User: How can a nanobody grip a site made largely of β-strands, where greasy side chains, charged groups and backbone lie close together? Covering the first is favorable, but burying the others without partners has a cost. The target is an IS110 family transposase from Rhodobacterales, possibly just one domain of it.

Target sequence: MQDTTGIDISKPVLDAFQLATGEHRQFPNDKPGCKALMRWIGKAPARVVFEPTGPCHRLLEQSLTRAGIAIVKVKPRYTNGH

Starting nanobody: QVQLQESGGGLVEAGGSLRLSCLGSGLTISGKPMGWFRQAPGKEREFVASIFESLGLTNYADSVKGRFTISRDNAKNTVYLQMSSLKPEDTAVYYCAGPGRGNTMVWGQGTQVTVSS

In silico complex, binder last:
């Protein structure tokens, strides 16, 4: 069963939200935090969705890609309704 | 102190509709994922719907797909659950929830929905 995790990325933290359960968890935005996040979401069949925001997403993206976790990037400012 | 406040519950006939509201009275909901849950008497609280609007994501429990719609109005600091084609098994107290500080969740007090046959 596939689950979707949305992540709000900031410089110090990753705020993860599992849509199928409504669960939320915060992880540090560093290597140990990304590893903990990947264990929390499981390996497959998981999808991770985030908005690319400057350099803050690079470590997360690298970690997810190495783990073979599907990534969906939403484009900036689509929430403005334009 | 109350941070989320649900309203809009009531008694409705099967097949009917209700719209629930969740006001963020002590919590800014903009930019946060939000969810609706429900608990029937003697049962565990269960997931109903969630929204992460900034990412364009919504999800629904299989039992409500096609009948319930979650939405939000950030200007009013409010999340909605539009319920239609209601069934007696939808009878429950409905709770709104969202992220709190750290790894915590903030819950509202709940609003009763009763669907008569």

Reply: All structures and binding effects discussed here are computed predictions, not measurements. Numbering runs sequentially along each chain rather than by an antibody scheme.

Initially, the binder's CDR2 loop covers target Thr4, Gly6, Phe17, Leu19, Val49 and Phe50. CDR1 also meets target Phe17, the framework rests on target Ala20 to Gly22, and CDR3 follows target His24 to Gln26. Each step substitutes binder residues in the running best, and its substitutions carry forward only if it ranks better.

User: Ser50 lies against target Phe17 and hydrogen-bonds to the Leu19 backbone, while Ser54 grazes target Val74. What do Ser50→Leu and Ser54→Tyr do?

Reply: The pair ranks far worse, and no reliable pose emerges. Leucine's side chain cannot supply serine's hydrogen bond, which may matter, but the bulky tyrosine could also be responsible.

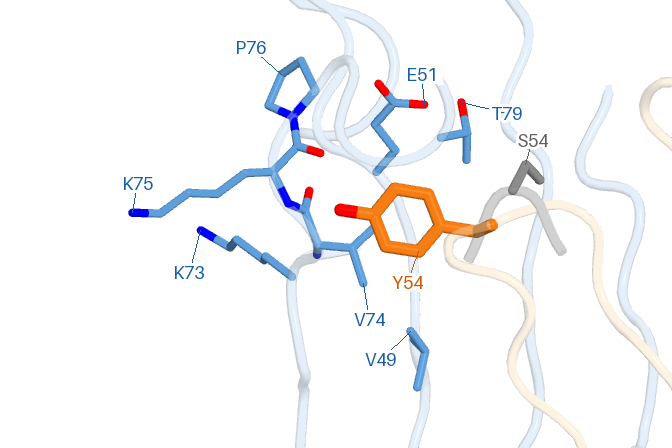
Ser54→Tyr is laid onto the earlier pose near target Glu51 and Val74, with the old side chain gray, the new one orange and target residues blue. The close-ups each come from a single predicted structure, whose polar contacts are dashed; the text counts only contacts that most of the models share.

User: What about Ser50→Glu, Asn103→Leu and Thr104→Ser? Asn103 contacts target Arg25 and hydrogen-bonds to the Gln26 backbone, and Thr104 brushes target His24.

Reply: The predicted effect is strongly negative, leaving the binder's placement uncertain. Two hydrogen-bonding side chains change at once, a plausible cost that cannot be assigned to either.

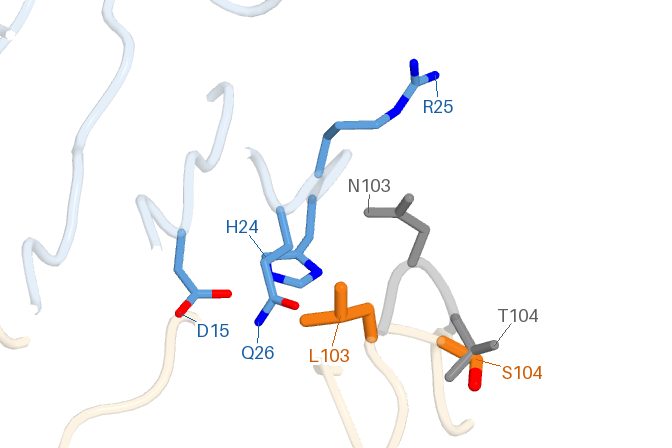
Asn103→Leu and Thr104→Ser are overlaid on the earlier pose beside target His24, Arg25 and Gln26.

User: Pro33 rests on target Phe17, and Leu57 on target Thr4, Leu19 and Val49. How do Pro33→Ala and Leu57→Tyr fare?

Reply: They are far inferior by the score, with no dependable structure. Alanine may cover too little of the ring, or tyrosine may be too large for leucine's niche.

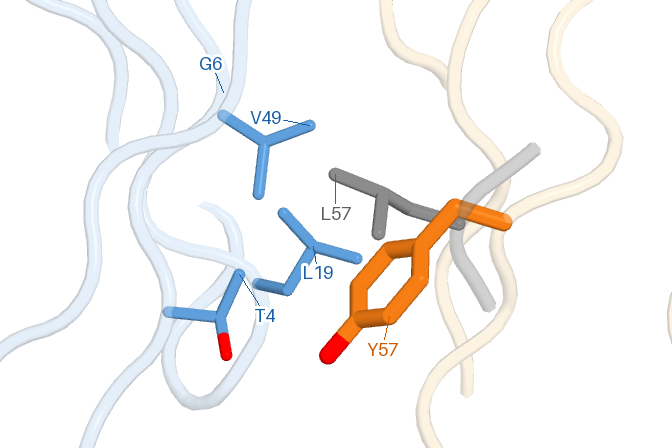
Leu57→Tyr is placed on the earlier pose among target Thr4, Leu19 and Val49.

User: And Leu55→Arg, where leucine sits against target Gly6, Val49 and Phe50?

Reply: It ranks far worse. The pose is unresolved, but a charged group probably suits this nonpolar patch poorly, since it must shed water to enter.

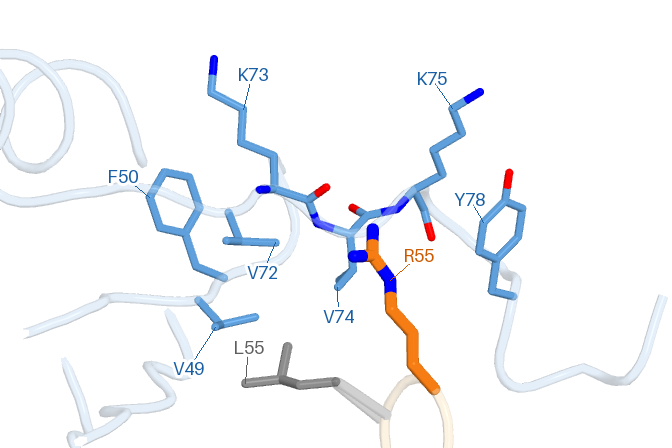
Leu55→Arg is superimposed on the earlier pose near target Val49, Phe50 and Val74.

User: What does Asn103→Ile do alone, at the contact with target Arg25 and Gln26?

Reply: Its predicted effect is negative. No trustworthy contacts are available, though losing the amide that bonds to the target backbone is a likely reason.

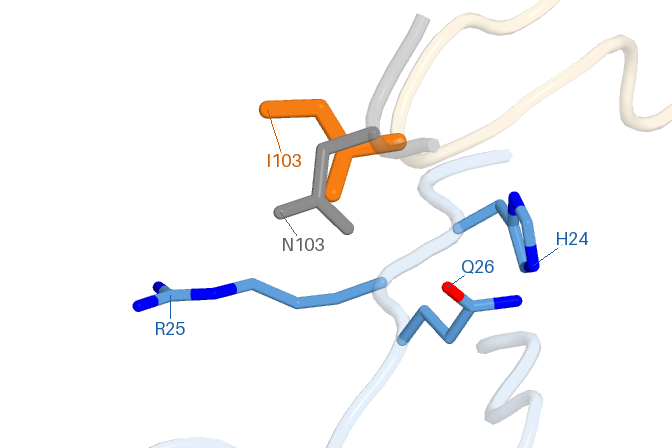
Asn103→Ile appears beside target His24, Arg25 and Gln26.

User: Thr58 only skims target Leu19. What follows from Thr58→Ala?

Reply: The design ranks far worse and has no convincing pose. So faint a contact does not explain the result.

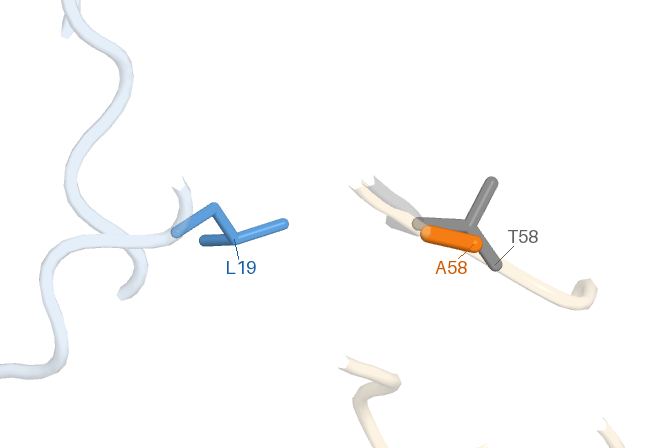
Thr58→Ala is laid onto the earlier pose next to target Leu19.

User: How about Ser54→Arg, replacing the serine that grazes target Val74?

Reply: This ranks better and becomes the running best. Arg54 forms salt bridges with target Asp8 and Glu51. Its long, positive side chain apparently reaches acidic groups that serine cannot.

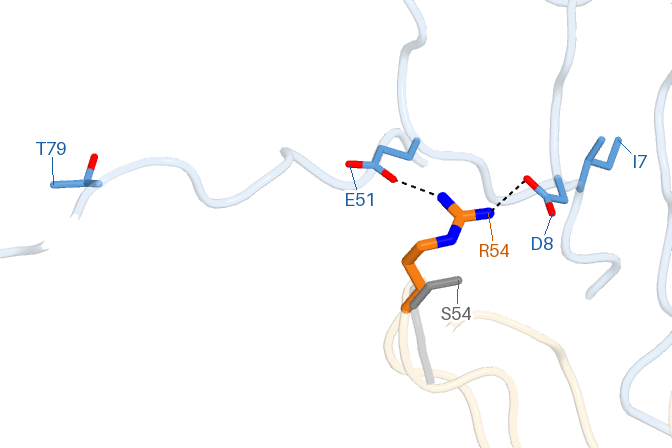
Ser54→Arg is shown with target Ile7, Asp8, Glu51 and Thr79.

User: Phe52 covers target Gly6 and Phe17, and Ser50 still bonds to the target backbone. What happens with Ser50→Ile and Phe52→Val?

Reply: The pair is inferior by the score. Ile50 touches target Leu19 without the hydrogen bond, Val52 makes no lasting contact, and binder Leu57 loses target Thr4. The missing bond and the missing ring could both contribute.

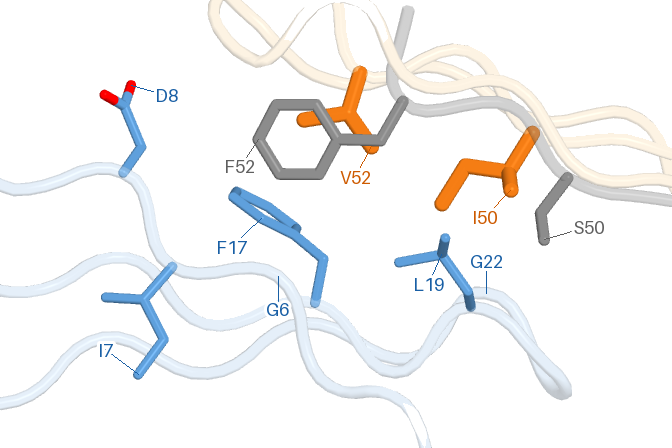
Ser50→Ile and Phe52→Val are drawn with target Gly6, Phe17 and Leu19.

User: Met34 lightly touches target Phe17, while Thr58 now has no consistent partner. What of Met34→Ile and Thr58→Gln?

Reply: The predicted effect is positive, so both join Arg54 in the running best. Ile34 still only brushes target Phe17, and Gln58 skims target Leu19. These contacts do not account for the gain or single out either substitution.

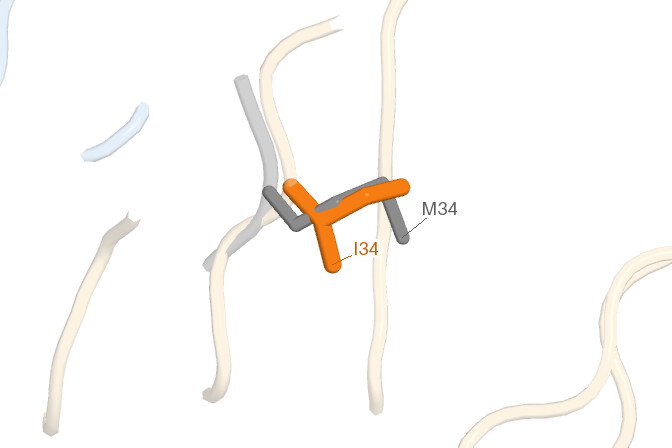
Met34→Ile is shown with no target residue near enough to draw.

User: Glu53 has no stable target contact, and Gly100 just reaches target His24. How do Glu53→Arg and Gly100→Ser compare?

Reply: They rank far worse, without a reliable pose. The earlier contacts offer no explanation, although reversing a charge or replacing a flexible glycine might disturb the loops.

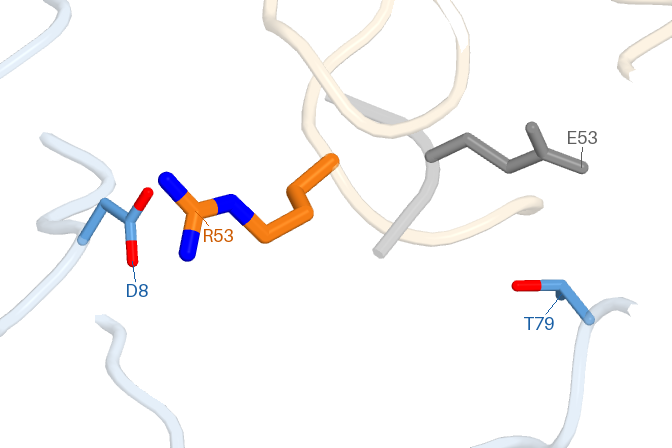
Glu53→Arg is overlaid on the earlier pose near target Asp8 and Thr79.

User: Suppose Ser50→Ile comes with Leu55→Pro, changing the residues that meet target Phe17 and Leu19, and target Gly6, Val49 and Phe50?

Reply: That is far inferior by the score, and the placement is unclear. Isoleucine lacks the hydrogen-bonding hydroxyl, while proline offers less reach than leucine and may distort CDR2.

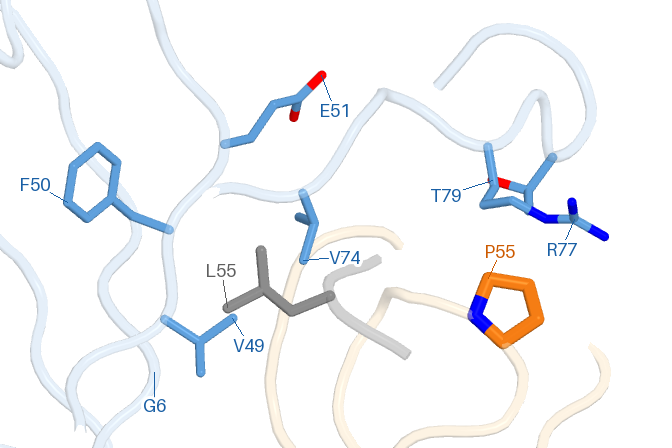
Leu55→Pro is set on the earlier pose beside target Gly6, Val49 and Phe50.

User: What about Ile34→Ser, Gly100→Thr and Gly102→Pro? Ile34 grazes target Phe17, both glycines graze target His24, and Gly102 also brushes target Gln26.

Reply: The predicted effect is large and negative. Ser34 and Pro102 keep faint contacts with target Phe17 and Gln26 respectively, Thr100 has no steady partner, and binder Ser50 gains packing against target Leu19. Such small shifts explain little, so the cost may lie in the binder's own core or loop shape.

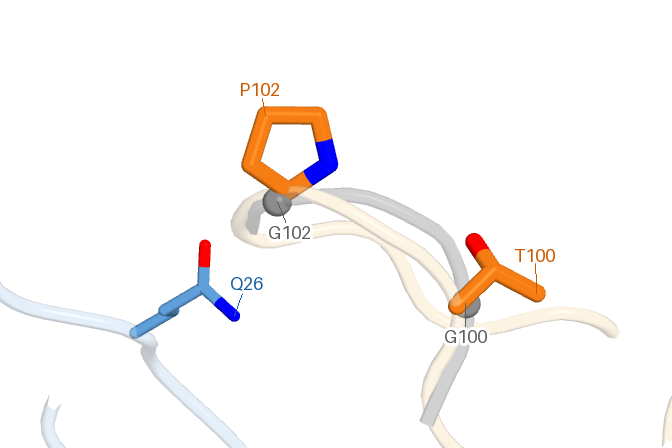
Gly102→Pro and Gly100→Thr appear with target Gln26.

User: How does Pro33→Leu do, where proline rests on target Phe17?

Reply: It ranks far worse. Leu33 still meets that ring and binder Pro99 now joins it, but binder Ser50 loses its contact there. The larger side chain may upset a close fit.

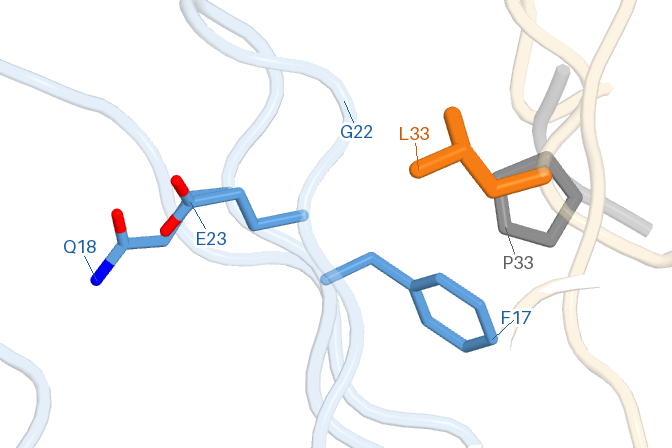
Pro33→Leu is drawn near target Phe17, Gln18, Gly22 and Glu23.

User: Consider Leu55→Val, Asn59→Ile and Asn103→Thr. Leu55 covers the patch around target Val49, Asn59 touches target Leu19 and bonds to its backbone, and Asn103 bonds to the backbone of target Gln26.

Reply: By the score, this step is far inferior, and it yields no credible pose. Shortening the leucine and removing both amides could each weaken predicted binding.

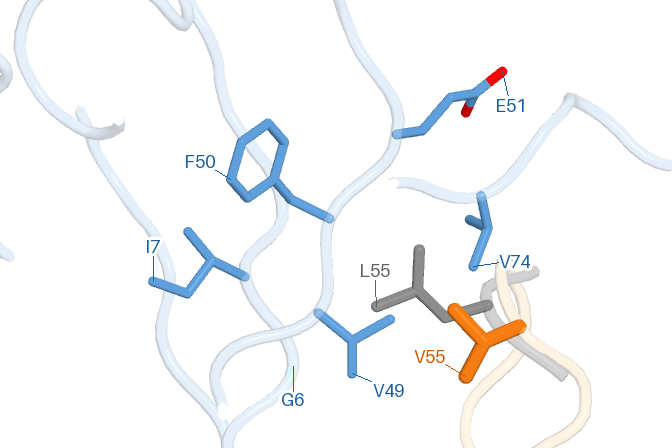
Leu55→Val is laid onto the earlier pose near target Gly6, Val49 and Phe50.

User: And Phe52→Leu with Asn103→Trp? The ring lies on target Gly6 and Phe17, the asparagine by target Arg25 and Gln26.

Reply: Together they rank far worse. The new contacts are uncertain, but losing a flat aromatic face and exchanging a small amide for a bulky ring are both plausible costs.

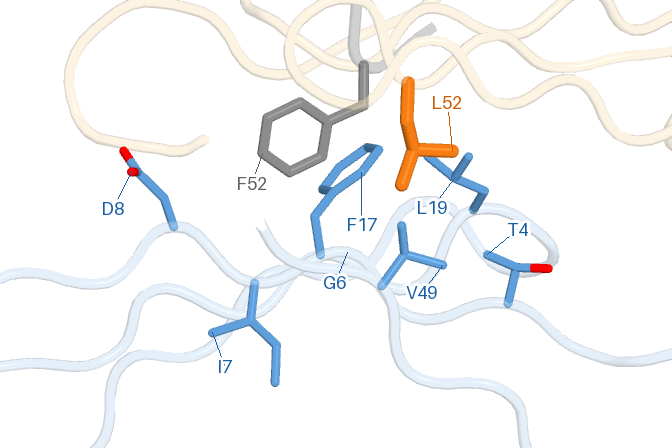
Phe52→Leu is shown among target Gly6, Asp8, Phe17 and Leu19.

User: What do Ile34→Val, Phe52→Tyr and Pro99→Arg give? Ile34 brushes target Phe17, Phe52 covers target Gly6 and Phe17, and Pro99 leans on target His24.

Reply: The trio is superior by the score, and all three enter the running best. Tyr52 keeps the ring's contacts, adds target Asp8 and Leu19, and hydrogen-bonds to both the side chain and backbone of Asp8. Arg99 forms a salt bridge with that same aspartate, while Val34 stays marginal.

Elsewhere, binder Pro33 gains target His24. Binder Asn103 gains target Asp15 and trades its backbone bond at target Gln26 for one at Ala16. Fuller pairing of target Asp8 probably helps, though no substitution is isolated.

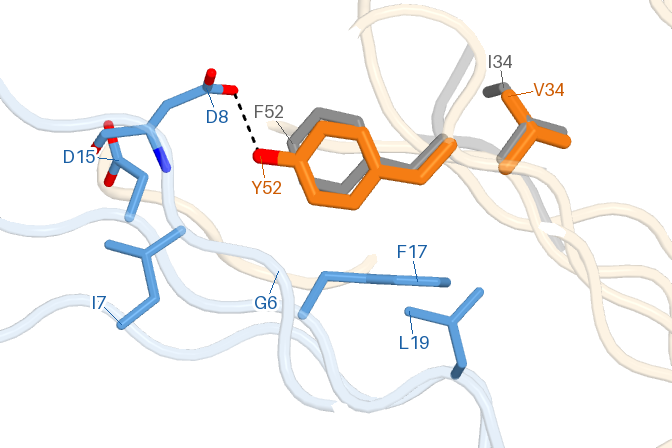
Phe52→Tyr and Ile34→Val appear with target Gly6, Asp8, Phe17 and Leu19.

User: With Ser50 bonded to target Leu19 and Tyr52 to target Asp8, what comes of Ser50→Asn and Tyr52→Trp?

Reply: The predicted effect is strongly negative. Asn50 touches target Phe17, and Trp52 spans target Gly6, Ile7, Asp8 and Phe17, but neither retains its predecessor's hydrogen bonding. Binder Pro33 loses target His24, and binder Asn103 loses bonds to target Ala16 and His24. A new salt bridge from binder Arg99 to target Asp15 seems insufficient compensation.

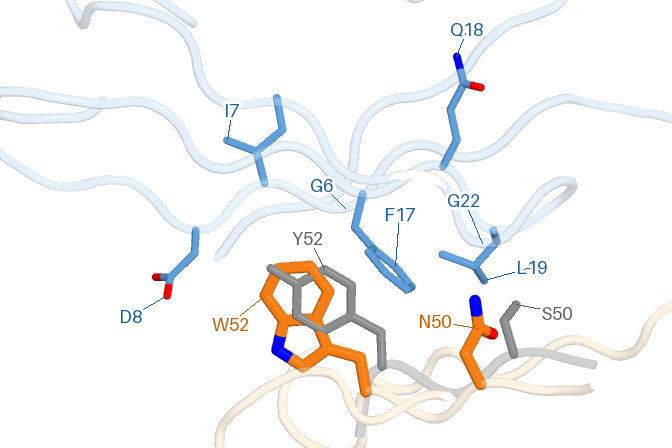
Tyr52→Trp and Ser50→Asn are drawn with target Ile7, Asp8, Phe17 and Leu19.

User: How about Tyr52→Lys, Gly98→Thr and Gly102→Gln? The tyrosine links target Asp8 and Phe17, while the glycines skim target His24 and Gln26 respectively.

Reply: This ranks far worse, with no dependable pose. Lysine could in principle pair with aspartate, but it lacks the ring's packing surface, and replacing the glycines may strain CDR3.

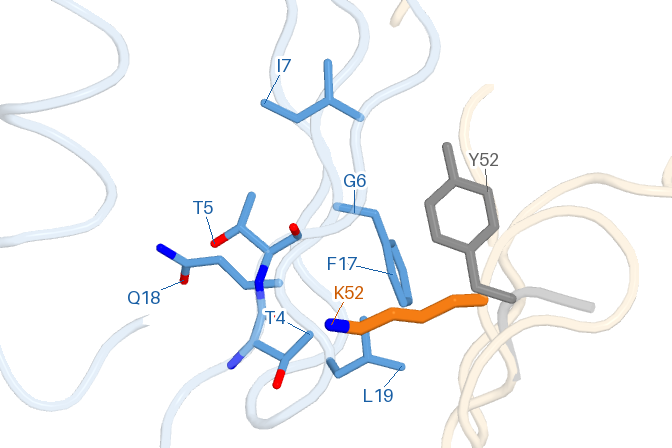
Tyr52→Lys is overlaid on the earlier pose near target Gly6, Phe17 and Leu19.

User: Which design is best overall?

Reply: It carries Met34→Val, Phe52→Tyr, Ser54→Arg, Thr58→Gln and Pro99→Arg. It ranks far better than the start, and its interface is predicted with moderate confidence.

Its sequence: QVQLQESGGGLVEAGGSLRLSCLGSGLTISGKPVGWFRQAPGKEREFVASIYERLGLQNYADSVKGRFTISRDNAKNTVYLQMSSLKPEDTAVYYCAGRGRGNTMVWGQGTQVTVSS

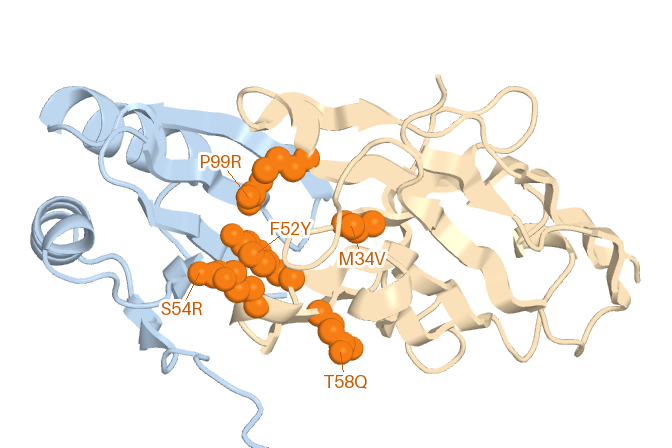
The whole final complex shows the target in pale blue and the binder in pale orange, with side chains that differ from the start as orange spheres.

User: So what does this target want from a binder?

Reply: The predictions favor closely fitted nonpolar packing combined with specific polar partners. Target Asp8 takes hydrogen bonds from binder Tyr52 and salt bridges from Arg54 and Arg99. Only Arg54 shows a benefit in isolation, and its earlier bridge to target Glu51 is absent from the final model.

For packing, they favor binder Pro33 and the Tyr52 ring on target Phe17, and leucines at binder positions 55 and 57 around target Val49. Binder Phe37 and Phe47 cover the target's Ala20 to Gly22 stretch, and binder Met105 meets target Glu23 and His24, though no step tests these three.

Along the target backbone, they favor small polar side chains: binder Ser50 and Asn59 at target Leu19, and binder Asn103 at target Ala16 and Arg25. Every replacement of Ser50 ranks lower, though always alongside other substitutions.

Single substitutions in the binder argue against arginine at 55, leucine at 33, isoleucine at 103 and alanine at 58. Combined steps suggest, less firmly, avoiding nonaromatic or oversized residues at 52 and leaving the CDR3 glycines in place.